Client: The target is a DUF4365 domain-containing protein from Silvanigrellales: MEFDDSKWKEKFSEAYIYAITAQAGWKVAKWSVDEGLVDATIDTCIKHEDGLESPYKIDLQLKCTESPTTNNETFISYTLKKDRHIENIKKKTFTDPFYFILFNVPKEKKKWVEHEKDVVDYKTILKYCAYYYEFNPENNNLTSSKTIRFEKKSIFDVNFLDNLIFGFNTYQNYSQYKIKRLMELEKLTTRNLN

The starting design is an 86-residue minibinder: SYEVFERAFKLAFRVIKKLRSGNFTEEQKKLIREGQKLAKKQLKILEELLEKLESGEISPEEFDKYLEEIDKILDEREEIFDKLNQ

Predicted complex (target, then binder):
Amino acid sequence: MEFDDSKWKEKFSEAYIYAITAQAGWKVAKWSVDEGLVDATIDTCIKHEDGLESPYKIDLQLKCTESPTTNNETFISYTLKKDRHIENIKKKTFTDPFYFILFNVPKEKKKWVEHEKDVVDYKTILKYCAYYYEFNPENNNLTSSKTIRFEKKSIFDVNFLDNLIFGFNTYQNYSQYKIKRLMELEKLTTRNLN
Amino acid sequence: SYEVFERAFKLAFRVIKKLRSGNFTEEQKKLIREGQKLAKKQLKILEELLEKLESGEISPEEFDKYLEEIDKILDEREEIFDKLNQ
């Protein structure tokens, strides 16, 4: 029991991601594990009113924990423990939006999944949720604390994924999004050296 | 096409990572300033394009011309960035 503390939490967080992406209509395009931290890419295809289609991707790093650094009604936090994981965040290219995902669960695995009768069938309930934090080139240089602070209103769920692509019903709206994102990034390239 | 935007994203991030490395020679600083001048030109073009998209006053042909202009600026910026990394 005490010998596999990270692998079962990792599997449960994978199940959560697959459940959310399945309902939201996204694919898991890439999935790999590095010492209890998951690297994933998820994507969807945006269908525009004019019949054109645009891909939309995000990159995820996911940690499932039973011991967050801080946990209250408003915030939850996690402190990165491996230098390699910190370096991976610093090395991100941000070609696609990048989110760190924290899934917080109790140690007792029996609390993770439950079944409840609903009229004539049973339904499966995956308990607990994941929180998201967006990294970008301005905030990816983790300093001495190496702690990521998540707002508890920032739930990684179907609504989050739907909202990422909300309003991309036309090619023009998708183009506006890409332009705005590129402008924010390019402002960082133009800062004075001195 | 969206290939121009992806190209632009990749270059911008590579430039940001390079700028964070610090400790540039005077020759490297000159190259950085040249690249920044082009990045500011590109930002102005993006601002104009965004305004026209938001107003709905842009044809597909006009949109493609903006992308061609950006692509040309990216060619110049990539040449400068390659010299910076020699």

How does it sit?

Consultant: The structures and every gain or loss in binding are computed, with no measurement to confirm them. The binder's first two helices lie along the target helix spanning Tyr171 to Thr190, covering Ile179, Leu182, Met183 and Leu185. Helix 1 also reaches the target loop around Thr93, while helix 3 pairs Arg77 with target Glu186.

Client: Binder phenylalanine 13 rests on target Lys92, Thr93 and Phe94. Is the phenylalanine 13 to lysine mutant tighter or looser?

Consultant: Tighter, by prediction, so it becomes the running best. Lys13 lies against target Thr95, and binder Arg20 shifts its hydrogen bonding to the backbone of target Lys91. A flexible, polar side chain probably suits this largely polar loop.

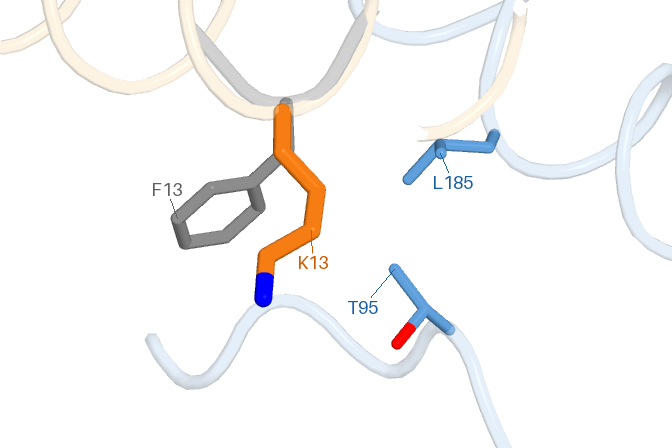
Phenylalanine 13 to lysine, with the old side chain gray, the new one orange, and target Thr95 and Leu185 blue. Only one of the repeated predictions is pictured each time, with dashes for its possible hydrogen bonds; the description keeps to bonds found in a majority of the models.

Client: Does it attach better after tyrosine 2 to phenylalanine, glutamine 42 to lysine and leucine 46 to valine? The originals touch target Tyr171, Glu186 and the Ile179/Leu182/Met183 patch, respectively.

Consultant: No, it is predicted to attach less well. Lys42 gains a salt bridge to target Glu186, but Val46 reaches only Met183. Lost hydrophobic coverage may outweigh the charge pair.

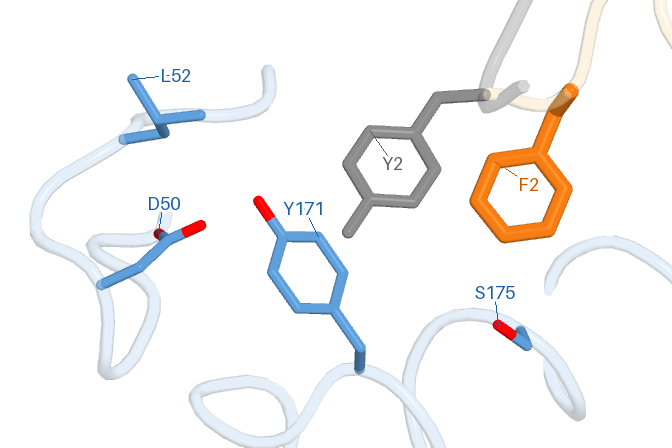
Tyrosine 2 to phenylalanine near target Tyr171 and Ser175.

Client: Do alanine 12 to valine, leucine 19 to isoleucine and leucine 49 to phenylalanine make a better binder? These positions meet target Leu185, Thr189 and Ile179.

Consultant: Yes, a better predicted binder, and all three carry forward. Val12 spans target Leu185 and Glu186, Phe49 keeps Ile179, and Ile19 makes only glancing contact. Fuller packing may explain it, though no substitution earns the credit alone.

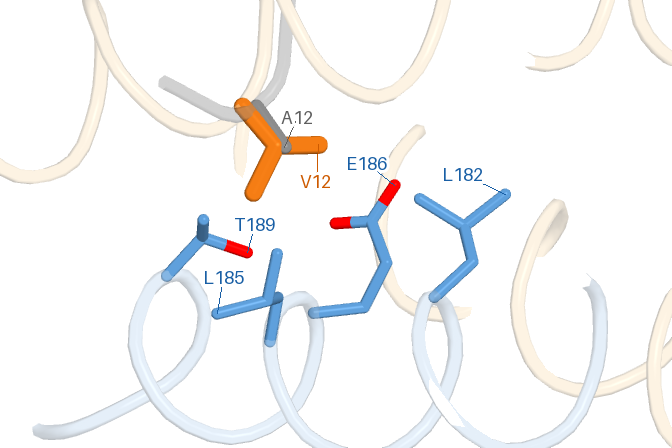
Alanine 12 to valine beside target Leu185 and Glu186.

Client: Rate glutamine 42 to tyrosine, leucine 43 to arginine and phenylalanine 63 to isoleucine. Gln42 grazes target Glu186, Leu43 covers Met183 and Glu186, and Phe63 meets Tyr171 and Ser175.

Consultant: They hurt predicted binding. Tyr42 and Arg43 both lean on target Glu186, but Arg43 loses Met183 and Ile63 loses Ser175, probably weakening the packing.

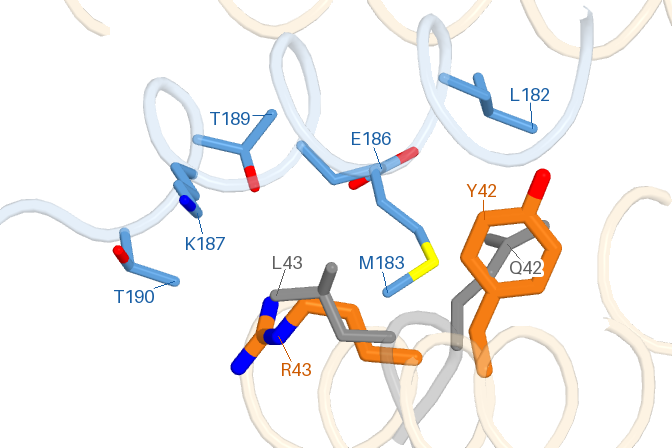
Leucine 43 to arginine and glutamine 42 to tyrosine near target Met183 and Glu186.

Client: Proline 60, in binder helix 3, has no lasting target contact. Is proline 60 to glutamate tighter or looser?

Consultant: Neither; predicted affinity is about the same, and the running best stays. Glu60 finds no partner either, which likely explains it.

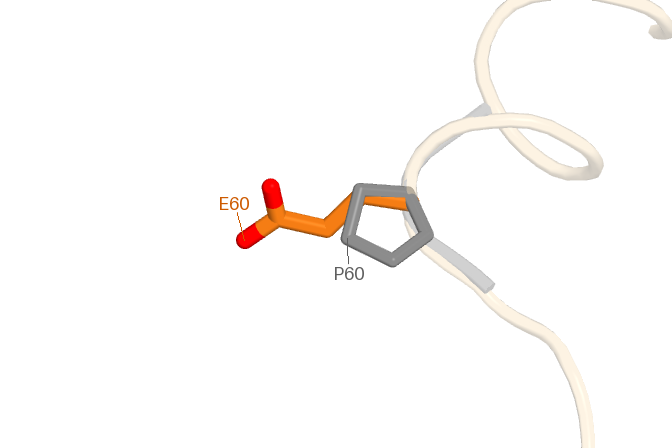
Proline 60 to glutamate, with no target residue nearby.

Client: Does attachment improve with phenylalanine 9 to leucine, arginine 20 to alanine and glutamate 54 to aspartate? Phe9 nestles among target Thr95, Lys178, Arg181, Leu182 and Leu185; Arg20 hydrogen-bonds to Lys91 and Thr93; Glu54 pairs with Lys180.

Consultant: No, modelled attachment weakens. Leu9 keeps only target Lys178 and Leu182, Ala20 releases the loop, and Asp54 trades the salt bridge for a hydrogen bond to Gln176. The shorter side chains seem to lack reach.

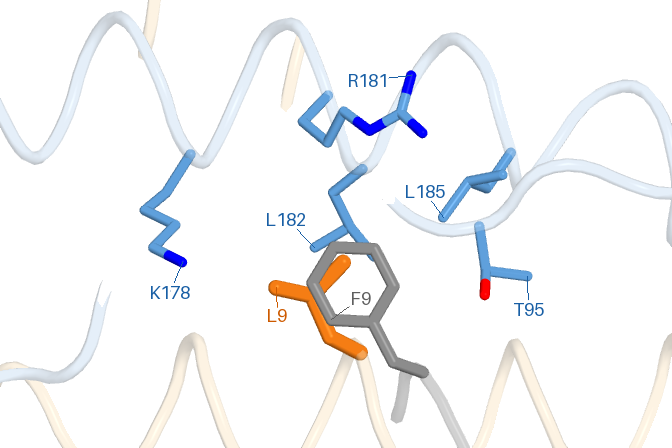
Phenylalanine 9 to leucine among target Lys178, Leu182 and Leu185.

Client: Is the binder better with valine 12 to methionine, alanine 39 to leucine and arginine 77 to isoleucine? Val12 touches target Leu185 and Glu186, Ala39 skims Glu186, Thr189 and Thr190, and Arg77 pairs with Glu186.

Consultant: No, it is predicted to be poorer. Met12 keeps the same partners and Leu39 meets target Thr189, but Ile77 loses the salt bridge, a plausible cost.

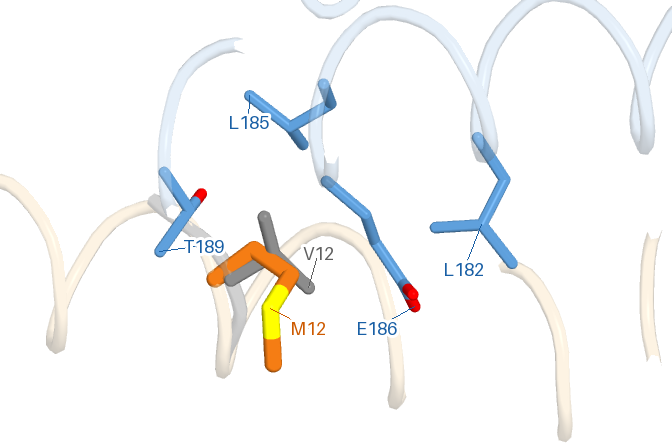
Valine 12 to methionine beside target Leu185 and Glu186.

Client: Rate phenylalanine 9 to tyrosine, arginine 20 to methionine and leucine 46 to arginine. They occupy the target's Leu185 pocket, Lys91 loop and Ile179 patch, respectively.

Consultant: They hurt computed binding. Tyr9 hydrogen-bonds to the backbone of target Lys178, but Met20 loses the loop's hydrogen bonds and Arg46 leaves Ile179. A charge probably sits poorly on that hydrophobic patch.

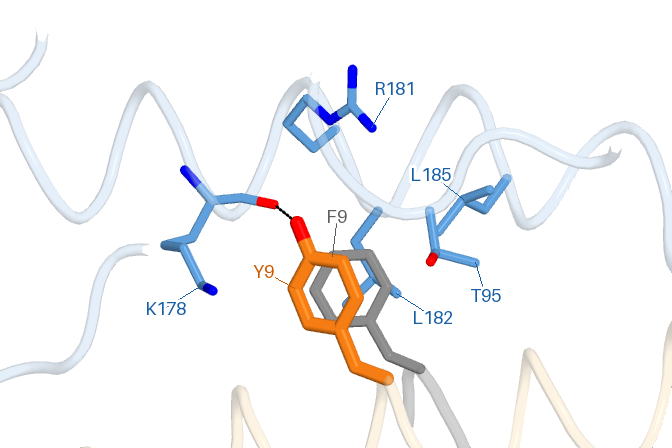
Phenylalanine 9 to tyrosine among target Lys178, Arg181 and Leu182.

Client: Are glutamine 36 to threonine, glutamine 42 to lysine and phenylalanine 49 to alanine together tighter or looser? Gln36 hydrogen-bonds to the target backbone at Thr189 and Arg191, Gln42 grazes Glu186, and Phe49 covers Ile179.

Consultant: Looser, as modelled. Thr36 touches target Thr190 without those bonds, and Ala49 hardly reaches Ile179. The salt bridge from Lys42 to target Glu186 apparently cannot compensate.

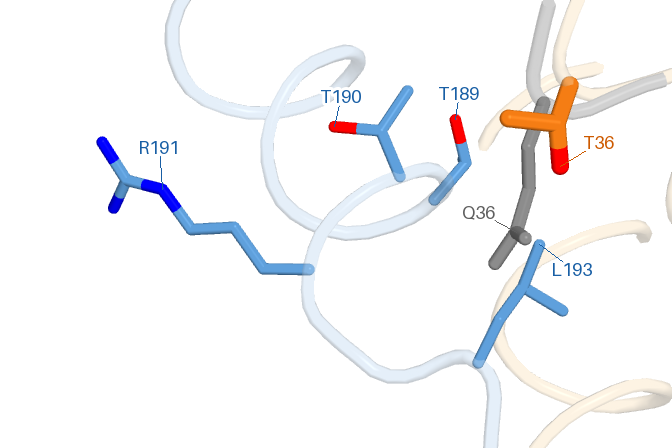
Glutamine 36 to threonine near target Thr189, Thr190 and Arg191.

Client: Does it attach better after lysine 29 to tryptophan, alanine 39 to proline and phenylalanine 49 to tyrosine? Lys29 meets target Leu193, Ala39 skims the Thr190 region, and Phe49 covers Ile179.

Consultant: No, predicted attachment is far weaker. Trp29 loses target Leu193, while Tyr49 keeps Ile179. Proline lacks a backbone hydrogen-bond donor and may distort helix 2, where Gln36 loses its bond to target Thr189.

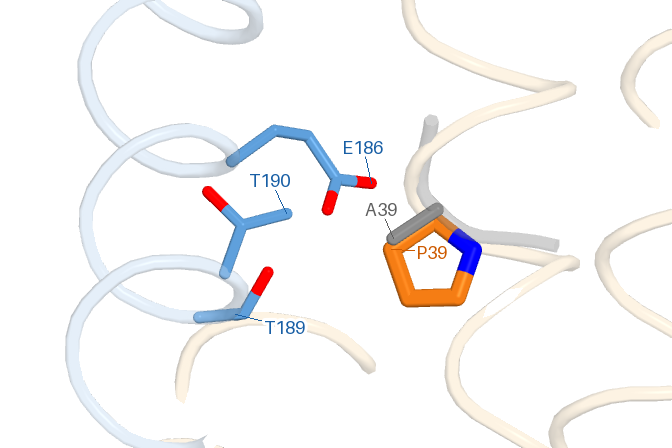
Alanine 39 to proline facing target Glu186, Thr189 and Thr190.

Client: Do isoleucine 16 to alanine, glycine 35 to alanine and alanine 39 to leucine beat the running best? Ile16 touches target Thr93, Leu188 and Thr189, Gly35 has no partner, and Ala39 only skims the surface.

Consultant: Yes, this is the better predicted binder, and all three are kept. Leu39 rests on target Glu186 and Thr190, while Ala16 retains only Thr93. Ala35 makes no steady contact but may stabilize its helix. Their separate contributions are unresolved.

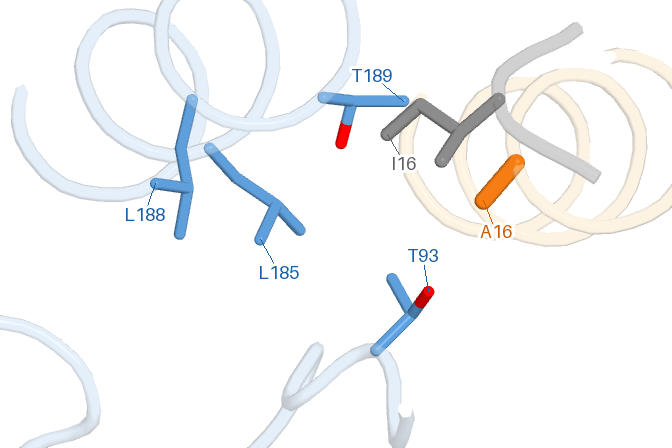
Isoleucine 16 to alanine near target Thr93, Leu188 and Thr189.

Client: Rate phenylalanine 9 to tyrosine, leucine 53 to methionine and arginine 77 to methionine. Phe9 fills its pocket, Leu53 touches target Gln172, Ser175 and Gln176, and Arg77 pairs with Glu186.

Consultant: They hurt predicted binding greatly. Tyr9 adds hydrogen bonds to the target backbone, but Met53 loses a backbone bond to target Gln176, and Met77 loses the salt bridge. Leaving Glu186 without that countercharge may again be costly.

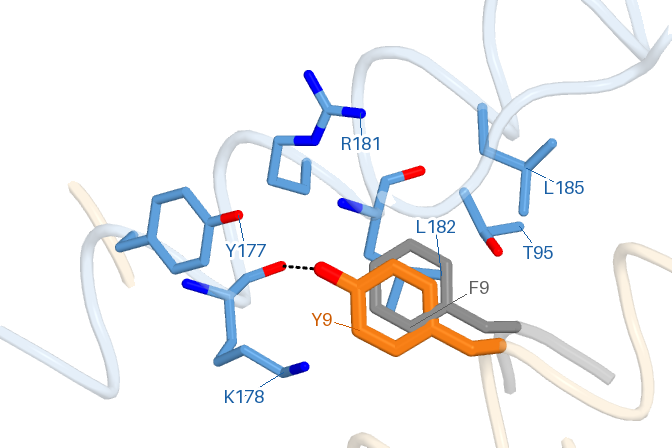
Phenylalanine 9 to tyrosine among target Thr95, Lys178 and Leu182.

Client: Is binding tighter or looser with phenylalanine 9 to lysine, isoleucine 19 to leucine and phenylalanine 63 to tyrosine? They contact the target's Leu185 pocket, Leu193 and Tyr171/Ser175, respectively.

Consultant: Far looser, by prediction. No reliable arrangement emerges, so contacts cannot explain it. Putting a charge in place of the Phe9 ring is one suspect.

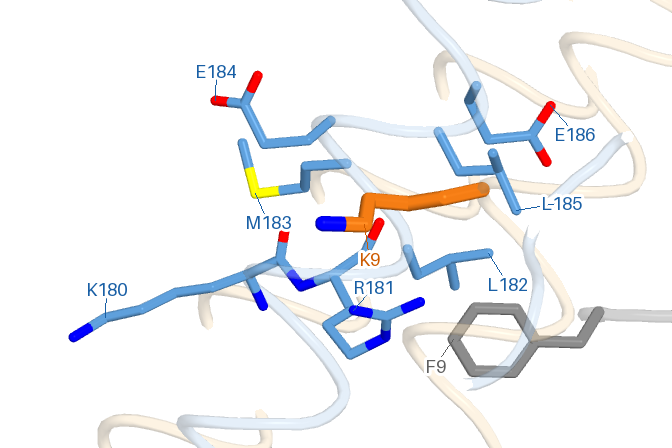
Phenylalanine 9 to lysine, overlaid on the earlier pose near target Arg181, Leu182 and Leu185.

Client: Gln42 now hydrogen-bonds to target Glu186. Does glutamine 42 to arginine alone improve attachment?

Consultant: No, it is expected to attach far less well, despite forming a salt bridge to Glu186. Contacts shift at binder Tyr2 and Gln36 without clearly explaining so large a drop. A second positive charge might compete with binder Arg77.

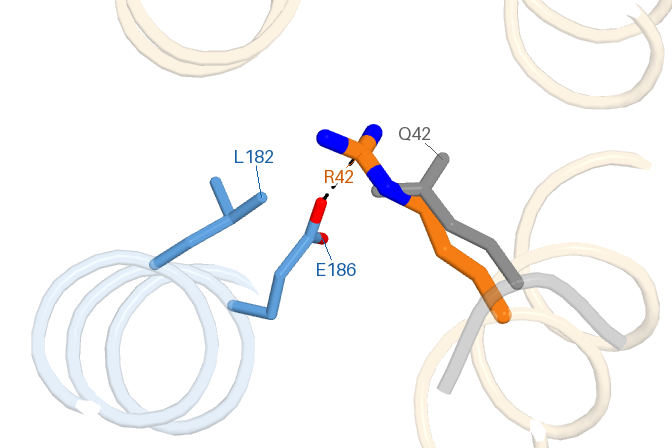
Glutamine 42 to arginine beside target Leu182 and Glu186.

Client: Do alanine 8 to tryptophan, isoleucine 19 to aspartate and phenylalanine 63 to serine give a better binder? The originals touch target Leu182, Leu193 and Tyr171/Ser175.

Consultant: No, a far poorer one in the predictions. Trp8 keeps target Leu182 and hydrogen-bonds to Glu186, but Asp19 and Ser63 disengage. Losing hydrophobic contact at both ends probably matters.

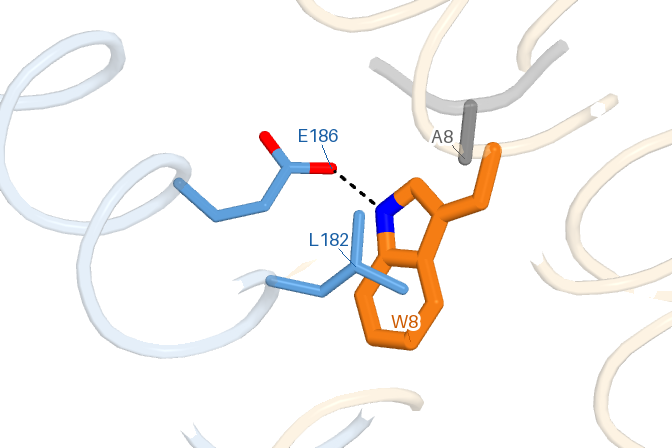
Alanine 8 to tryptophan beside target Leu182 and Glu186.

Client: Rate leucine 43 to glutamine, glutamate 47 to isoleucine and leucine 53 to lysine. The first two touch target Met183, and Leu53 meets Gln172, Ser175 and Gln176.

Consultant: They hurt modelled binding. Gln43 and Ile47 keep target Met183, but Lys53 trades Ser175 and Gln176 for a hydrogen bond to Asn173. Binder Glu54 also loses its salt bridge, suggesting this end of helix 2 sits less snugly.

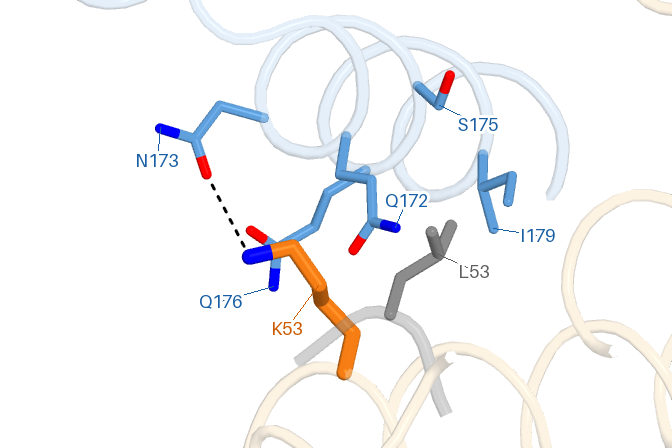
Leucine 53 to lysine near target Gln172, Asn173 and Gln176.

Client: Is the mutant with serine 1 to valine, phenylalanine 9 to serine and leucine 53 to aspartate tighter or looser? Ser1 brushes target Tyr171, Phe9 fills its pocket, and Leu53 lies against Gln176.

Consultant: Far looser, as computed, with no dependable pose to inspect. Replacing two large hydrophobic side chains with small polar ones plausibly removes important anchors.

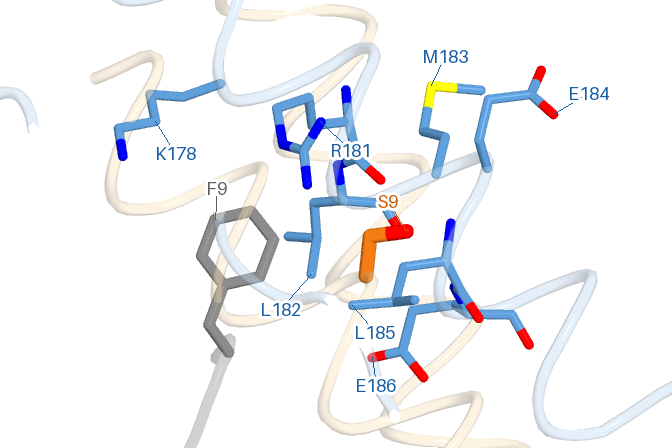
Phenylalanine 9 to serine, overlaid on the earlier pose near target Arg181, Leu182 and Leu185.

Client: Arg20 hydrogen-bonds to the backbone of target Lys91. Does the binder attach better after arginine 20 to phenylalanine?

Consultant: No, it is predicted to attach less well. The ring lies against Lys91 but cannot supply that hydrogen bond, the likely reason.

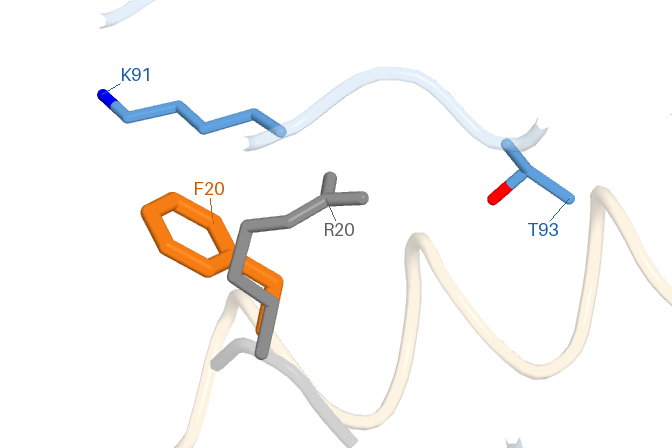
Arginine 20 to phenylalanine beside target Lys91 and Thr93.

Client: Which design is best overall?

Consultant: The one carrying Val12, Lys13, Ala16, Ile19, Ala35, Leu39 and Phe49: SYEVFERAFKLVKRVAKKIRSGNFTEEQKKLIREAQKLLKKQLKILEEFLEKLESGEISPEEFDKYLEEIDKILDEREEIFDKLNQ

It is predicted to bind far better than the start, with a confidently modelled interface.

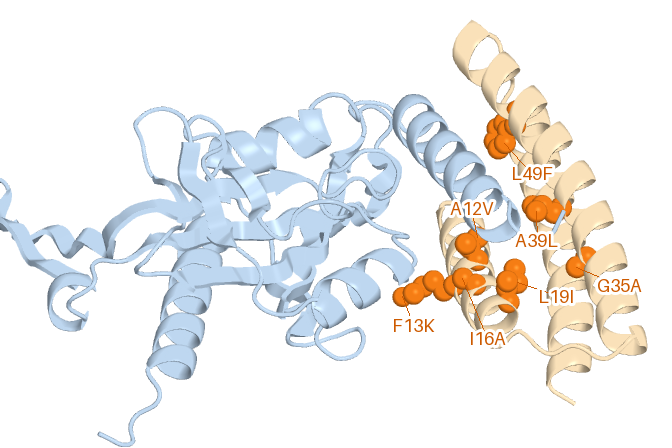
The final complex, with the target pale blue, the binder pale orange and the changed side chains as orange spheres.

Client: What does this target want from a binder?

Consultant: The predictions favor a hydrophobic face along the target helix: aromatic Phe5, Phe9, Phe49 and Phe63, compact Val12, and leucines at binder positions 39, 43, 46, 50 and 53. Around it they favor polar side chains with enough reach: Arg77 for target Glu186, Glu54 for target Lys180, and Lys13 and Arg20 for the target loop.

They disfavor shrinking or charging the central hydrophobic anchors, proline within helix 2, and arginine in place of neutral Gln42, even though it adds a salt bridge. The preferences at binder positions 13, 20 and 42 rest on single substitutions; the others are inferred from contacts and combined changes.